# Varying a minibinder against a Gordonibacter helix-turn-helix regulator

The target was a helix-turn-helix transcriptional regulator from Gordonibacter.

Target sequence: MPAKPGAESKRVDTPWRRTCRTIAELYKLSPRETEIFFLIAKGRNAEYVQQKLVISMHTAKTHIANIYHKLGVHSSQEMLSLIETFREEDIKSHEQD

Starting binder sequence: SSRRRNRRNYRRLRRLYRRLRRFVANRAPLSEVRRLLKEIFRVAQLVTGGDPEGQEIQAEGEEAIDAGQNYYDRLIREALA

Computed backbone of the complex, before any changes:
């Protein structure tokens, strides 16, 4: 598959995606949960997850609930705030060096 | 009905995507972009039921969300620098 200029840039984790990967590892999300976490971290809902991963709506919602539980959050709002906090800490660490 | 409620939320989500594009284009401040992204996430969660229309709207917003999150990250960097 030929690489597009934009596609190659997107293959390198953006700071936001790298932060999400760090969170997934720290909170011990499963590989499936991590995949779903990347989607919902972009604001995707259970319906999108269902279609993208070819799973039932019930399964999608269950995975999302398990992700929320592991992260200690109760909403997409709290999840977004969590990611934002990790981004701020990552930036501070690099700035202080 | 749930279908009618979903259509209202679909239209709302589409409007929010357009607003996000405008915020990025017009260099809206961090607090406004943060508020708008949170609203988008909230409204997206209200869309349920596996409706094909919902899938199309989410796909339509993909580029707007990516651009908005990249711009938001830049604003965080600038605010903390």
């Amino acid at each position: 598959m030929p690489a597009k200029p934009g596609a190659e840039s997107k293959r390198v984790d953006t700071p936001w995606r790298r932060t999400c990967r760090t969170i997934a590892e720290l909170y011990k999300l499963s590989p499936r949960e991590t995949e779903i976490f990347f989607l919902i971290a972009k604001g995707r809902n259970a319906e999108y997850v269902q279609q993208k991963l070819v799973i039932s709506m019930h399964t999608a919602k269950t995975h999302i609930a398990n992700i929320y539980h592991k992260l200690g959050v109760h909403s997409s709002q709290e999840m977004l705030s969590l990611i934002e906090t990790f981004r701020e800490e990552d930036i501070k660490s690099h700035e202080q060096d | 009905s749930s279908r009618r409620r979903n259509r209202r939320n679909y239209r709302r989500l589409r409007r929010l995507y357009r607003r996000l594009r405008r915020f990025v284009a017009n260099r809206a401040p961090l607090s406004e972009v943060r508020r708008l992204l949170k609203e988008i996430f909230r409204v997206a969660q209200l869309v349920t039921g596996g409706d094909p229309e919902g899938q199309e709207i989410q796909a339509e917003g993909e580029e707007a969300i990516d651009a908005g999150q990249n711009y938001y990250d830049r604003l965080i960097r600038e605010a903390l620098a």

All structures and outcomes here were computed rather than measured, with each effect judged by comparing predicted interfaces.

## Helix 2, the loop and helix 3

Step 1 made F41H in the binder's helix 2, G49W in the following loop and E62D in helix 3. In models of the complex, this variant bound more favorably than the start and became the current lead. The start could not be placed reliably on the target, so there were no old contacts to compare.

Binder H41 hydrogen-bonded to the backbone of target I40 and lay against target G43, S76 and L80. Binder W49 rested on target Y48 and made a backbone hydrogen bond to target E47, while binder D62 formed salt bridges with target K42 and R44. An indole against a tyrosine and a carboxylate beside two basic groups both made chemical sense, but the three contributions could not be separated.

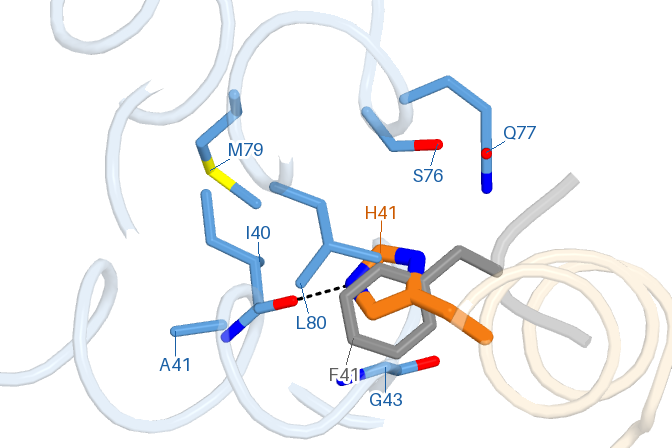
F41H, with the old side chain gray, the new one orange, and target residues including I40, G43, S76 and L80 blue. Here and below, any dashes link polar atoms that lie close in one sampled model; the text goes by what most predictions agree on, which may be fewer bonds.

Step 2 combined K38N and H41F on helix 2, and the prediction was a far looser partner for the target. In the current lead, binder K38 made a backbone hydrogen bond to target Q77, lay along target L80, hydrogen-bonded to target S81 and paired with target E84. A short, neutral asparagine could hardly do all that, and phenylalanine could not supply the histidine's hydrogen bond. With no dependable placement for the variant, however, neither edit could be blamed individually. Both were dropped.

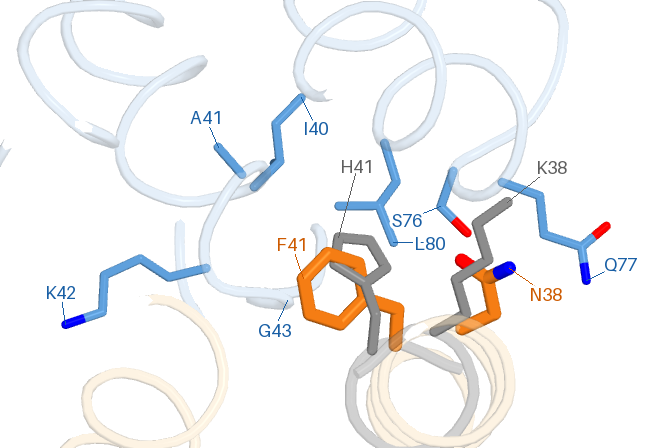
H41F and K38N, with target I40, G43, S76, Q77 and L80.

After R42T in helix 2 and Q58F and R77H in helix 3, made in step 3, the predicted affinity was far lower, and the current lead stayed. Binder R42 had only grazed target Q77, binder Q58 had leaned on and hydrogen-bonded to target Y48, and binder R77 had lain against target I91 and E95. Losing the amide at 58 or the long side chain at 77 may have mattered, but the new complex was too uncertain to tell.

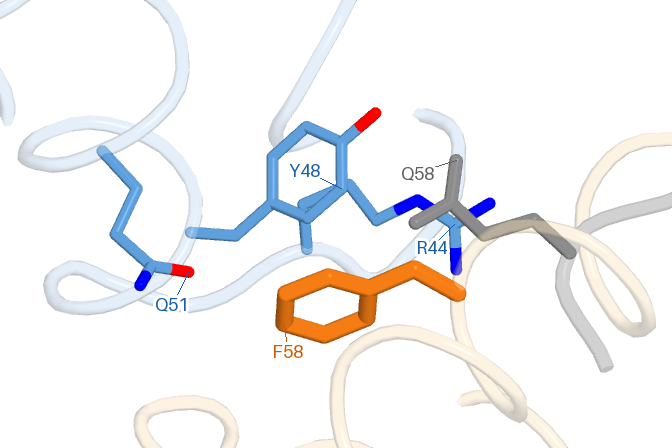
Q58F beside target R44, Y48 and Q51.

With K38N, R42L and L80V, the binder of step 4 was expected to bind far worse than the current lead and was set aside. It found no well-defined position on the target. Binder R42 had offered little contact to lose, while binder L80, near the end of helix 3, had touched target K92. Suspicion fell on K38N, which again removed the charge facing target E84, though again in company.

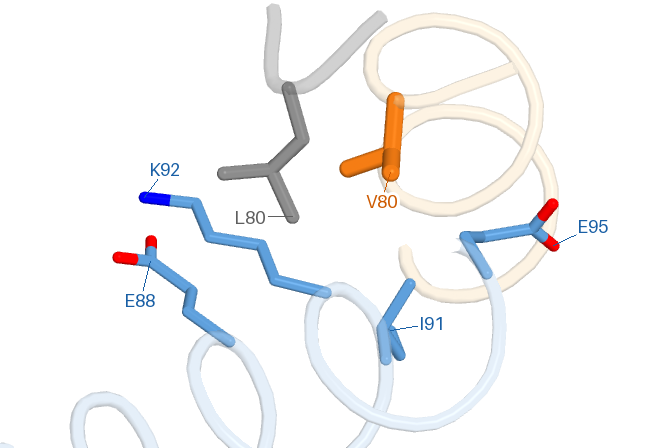
L80V among target E88, I91, K92 and E95.

Introduced into the current lead in step 5, H41N, D62A and R77T produced a large computed loss in binding and were not kept. Alanine removed the binder carboxylate that had paired with target K42 and R44. Asparagine offered less surface than the histidine ring lying on target G43 and L80, and threonine shortened the side chain beside target I91 and E95. The lost salt bridges were a plausible cause, but no trustworthy structure emerged to confirm it.

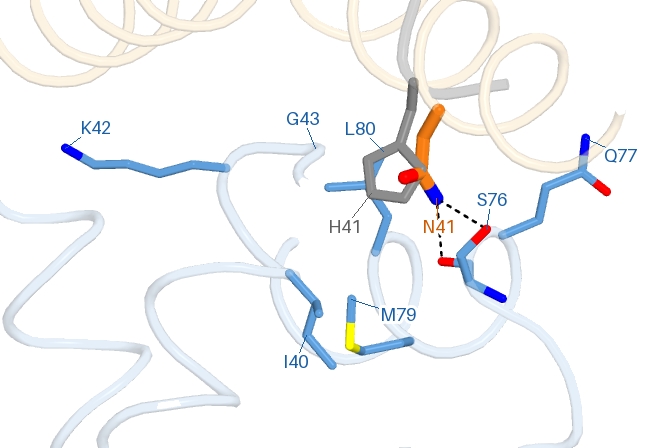
H41N near target I40, G43, S76 and L80.

## Along helix 3 and its neighbors

In step 6, the modelled I76V variant bound more favorably than the current lead and replaced it. On helix 3, binder I76 had contacted target E88 and I91. Valine, one methyl group smaller, kept only the contact with target I91, and binder D73 also stopped packing against target R87. The contacts alone did not explain the gain. Perhaps the smaller branched side chain let the helix settle more comfortably.

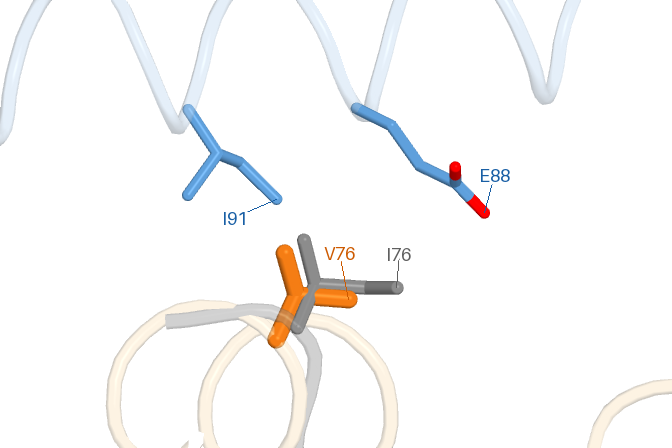
I76V with target E88 and I91.

Step 7 put T48H in the loop and D62M and D66R in helix 3, making a binder predicted to be a far looser partner, so the current lead stood. Binder T48 had only brushed target E47, and binder D66 had no consistent partner, whereas binder D62 had bridged to target K42 and R44. Removing two acids and adding an arginine probably suited that basic patch poorly, although the variant's own placement was unresolved.

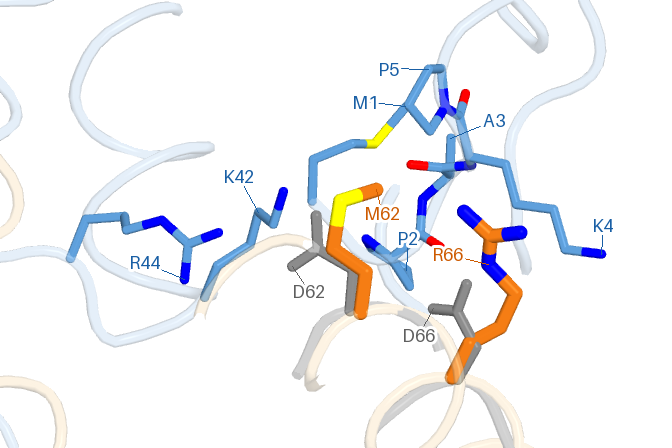
D62M and D66R laid onto the earlier design's pose, with target M1 through P5, K42 and R44.

After step 8's R34K in helix 2 and D73V and R77Y in helix 3, the computed affinity was far lower, and the edits were discarded. Binder R34 had formed a salt bridge with target E88, and binder D73 had formed another with target R87 while touching target I91. Tyrosine removed the positive charge that binder R77 held near target R87, but valine also removed the complementary acid, and lysine may have reached target E88 less well. The model gave no reliable arrangement in which to weigh these effects.

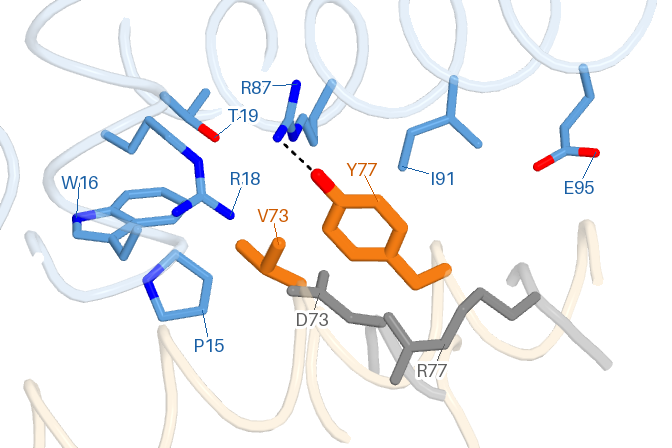
R77Y and D73V, with target W16, R87, I91 and E95.

Step 9 made K38N, Q45G and W49P, and the binder was predicted to bind far worse, leaving the current lead in place. Besides the binder K38 network around target E84, two sets of contacts were at stake. Binder Q45, on helix 2, had hydrogen bonds involving backbone with target G43, R44 and N45. Binder W49 lay on target R44 and Y48, with a backbone hydrogen bond to target E47. Glycine tends to loosen a helix, and proline has neither an aromatic face nor a backbone NH, so any of the three edits might explain why no clear binding mode remained.

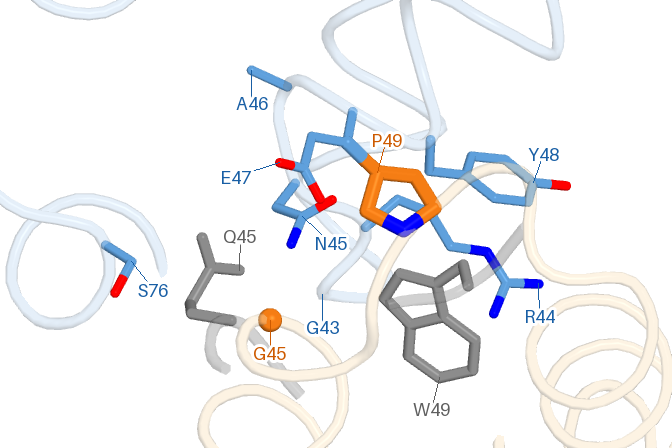
W49P and Q45G beside target G43 through Y48 and S76.

Introduced into helix 3 in step 10, D66F and Q69V gave a large predicted loss in binding and were left behind. Binder D66 had made no lasting contact, while binder Q69 had rested on target W16. Valine is shorter and less suited to a helix than glutamine, and the phenylalanine may have had nowhere to bury itself. Both ideas stayed tentative because the variant could not be positioned with confidence.

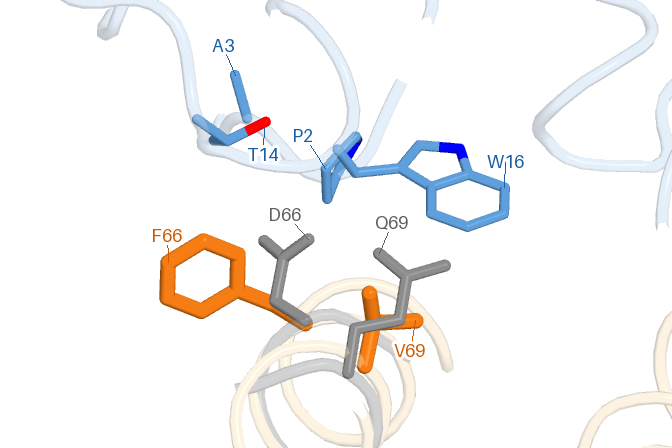
Q69V and D66F laid onto the earlier design's pose, with target P2, A3, T14 and W16.

In the modelled complex of step 11, the Q58A variant bound about as favorably as the current lead, which was retained. By then binder Q58 only skimmed target R44 and Y48, without its earlier hydrogen bond. Alanine still skimmed target R44, so the glutamine side chain seemed to contribute little.

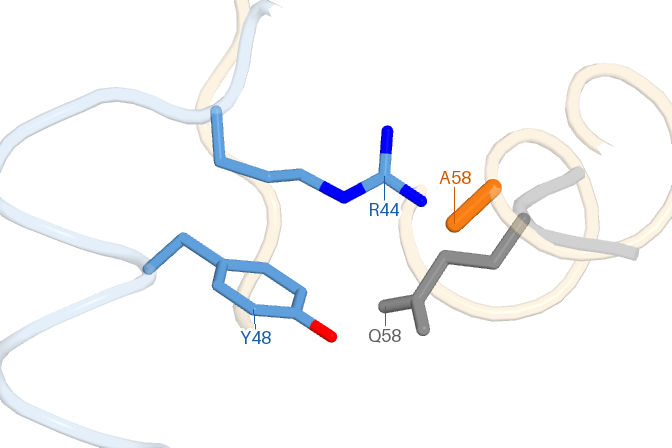
Q58A with target R44 and Y48.

Step 12 engineered D62A, V76F and L80P into helix 3, and the result was computed to be a far looser partner. It had no convincing placement and was not carried forward. Alanine again removed the acid facing target K42 and R44. Phenylalanine added bulk where valine had met target I91, and proline, which disrupts helices, replaced a leucine lying across target I91, K92 and E95. Lost charge, crowding and a distorted helix end were all possible causes.

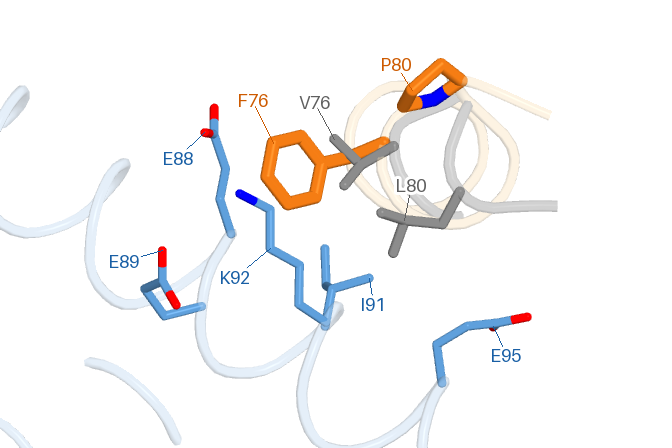
V76F and L80P laid onto the earlier design's pose, with target E88, I91, K92 and E95.

After Y72I, R77T and L80V in step 13, the predicted affinity was about the same, and the current lead was unchanged. Binder position 72 lost its hydrogen bond to target E88 and had no steady contact left. Binder V80 kept target K92 and E95 but no longer reached target I91, while binder T77 touched target E95 and removed the like charge near target R87. Elsewhere, binder T48 and D73 gained packing on target E47 and R87 respectively, and binder G50 lost its backbone hydrogen bond to target E47. Either gains and losses cancelled, or these helix 3 positions were fairly tolerant.

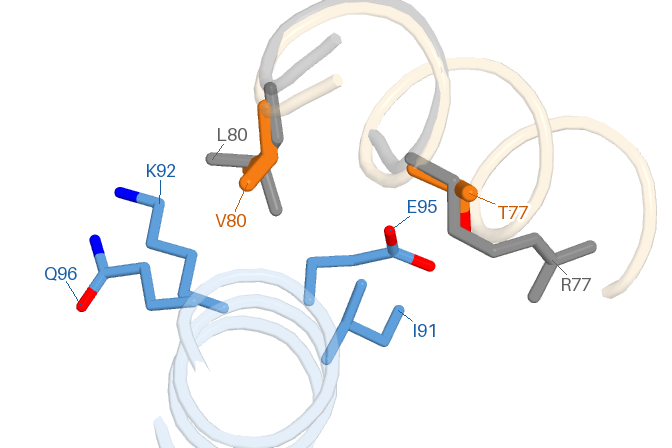
L80V and R77T near target I91, K92, E95 and Q96.

## The face of helix 2 and the early turns of helix 3

With K38Q alone, in step 14, the binder was expected to bind far worse than the current lead, so lysine stayed. Glutamine preserved the backbone hydrogen bond to target Q77 and the packing on target L80. It lost the hydrogen bond to target S81, however, and the salt bridge with target E84 became a hydrogen bond. Binder Q45 also lost its bond to target N45, and binder L80 its contact with target I91. New packing by binder T48 and D73 on target E47 and R87 did not compensate. This single edit suggested that the lysine's charge and reach mattered, in keeping with every variant carrying K38N.

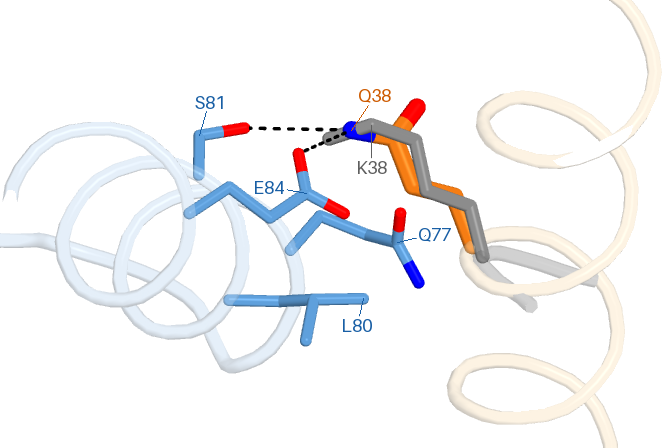
K38Q with target Q77, L80, S81 and E84.

Introduced together in step 15, G50A, Q58A and D66W produced a large modelled loss in binding and were not adopted. Binder G50 had made a backbone hydrogen bond to target E47, whereas alanine merely brushed target E47 and Q51. Binder W49 lost its own bond to target E47, and binder L80 slipped off target I91. In exchange, binder W66 met target K4 and P5, and binder A58 gained a backbone hydrogen bond to target R44. Since Q58A alone had been neutral, the other two edits were the likelier causes. The loop may have needed glycine's conformational freedom.

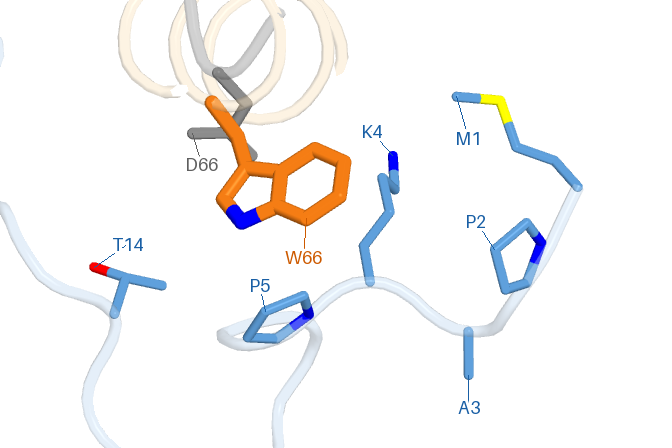
D66W beside target M1 through P5 and T14.

Step 16 paired H41F with Q58A, and in the predicted complex this variant bound far more favorably, becoming the current lead. Binder H41 had been touching target G43, S76 and L80, by then without its hydrogen bond to target I40. Phenylalanine lay across target A41, K42, G43 and L80, while binder A58 hardly met target R44. Binder K38 gained packing on target Q77, and binder Y72 on target W16 and E84.

Because Q58A alone had changed little in the same background, H41F probably supplied the gain, with a nonpolar ring suiting this patch better than an imidazole lacking a polar partner. In hindsight, that pointed to K38N for the loss in step 2, and to G49W, E62D or both for the gain in step 1.

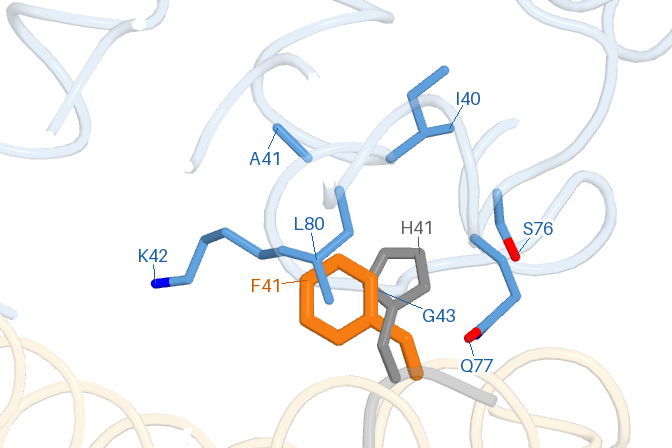
H41F among target A41, K42, G43, S76 and L80.

Step 17 made Q45M in helix 2 and A59V in helix 3, giving what was predicted to be a far looser partner, and neither edit was kept. Binder Q45 had hydrogen-bonded to the backbone of target G43, made a backbone hydrogen bond to target N45 and rested on target S76. Methionine has a similar length but no amide, which may explain why the complex became poorly defined. Binder A59 had no regular target contact, though valine there could have disturbed the binder's own helix.

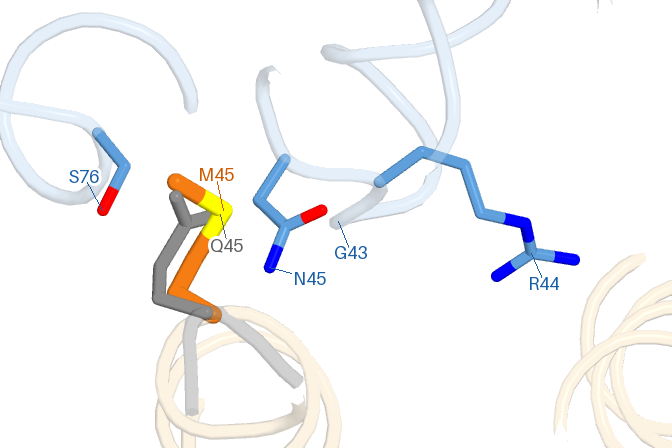
Q45M with target G43, R44, N45 and S76.

After I65E and Q69F on helix 3, in step 18, the computed affinity was far lower, and the current lead remained. Binder I65 had scarcely touched target K42, and glutamate gained a salt bridge with target R44. Binder F69 lay on target W16, as the glutamine had. The losses were elsewhere: binder K38 gave up its hydrogen bond to target S81 and its salt bridge with target E84, and binder D73 its hydrogen bond to target W16. The pair may have shifted the binder, gaining one ion pair at the cost of more valuable contacts.

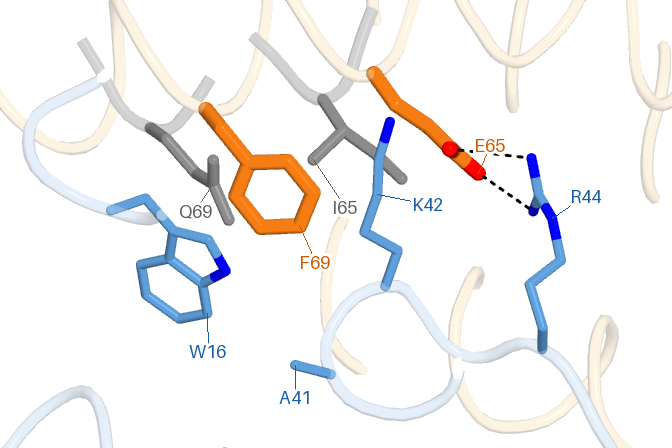
Q69F and I65E near target W16, A41, K42 and R44.

## The whole interface

The best design overall came from step 16. It differed from the start by G49W, Q58A, E62D and I76V, with position 41 back at phenylalanine. It had a confidently modelled interface and was predicted to bind far better than the start.

Final binder sequence: SSRRRNRRNYRRLRRLYRRLRRFVANRAPLSEVRRLLKEIFRVAQLVTWGDPEGQEIAAEGDEAIDAGQNYYDRLVREALA

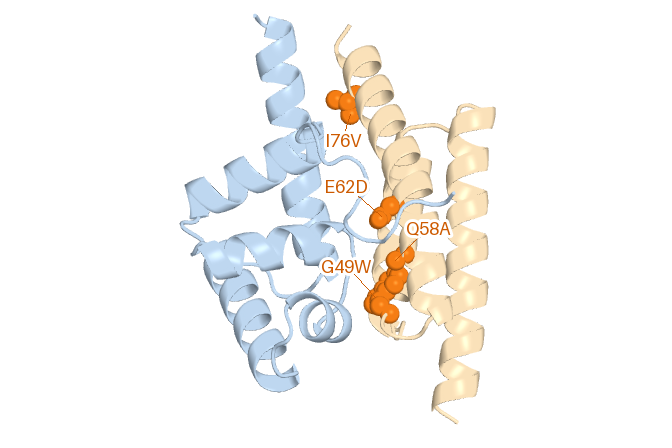
The whole final complex, with the target pale blue, the binder pale orange and the side chains that differ from the start as orange spheres.

On helix 2, the predictions favored lysine at binder position 38, reaching target S81 and E84, and phenylalanine at 41, covering target A41 through G43 and L80. On helix 3, they favored valine over isoleucine at 76, against target I91. These three preferences had the most direct support.

Grouped edits gave less certain support for a hydrogen-bonding glutamine at binder 45, tryptophan at 49 against target R44 and Y48, and glycine at 50 beside target E47. They also pointed to complementary charges, with binder D62 facing target R44, binder D73 facing target R87 and binder R34 facing target E88. Binder position 58 tolerated alanine, and 72, 77 and 80 tolerated one joint change to smaller side chains.

The predictions disfavored a neutral amide at binder 38, along with combinations that removed the acids at 62 or 73, replaced the glutamines at 45 or 69, put a large residue at 66 or introduced proline at a contact. Added contacts did not rescue variants that loosened the binder's hold around target E84.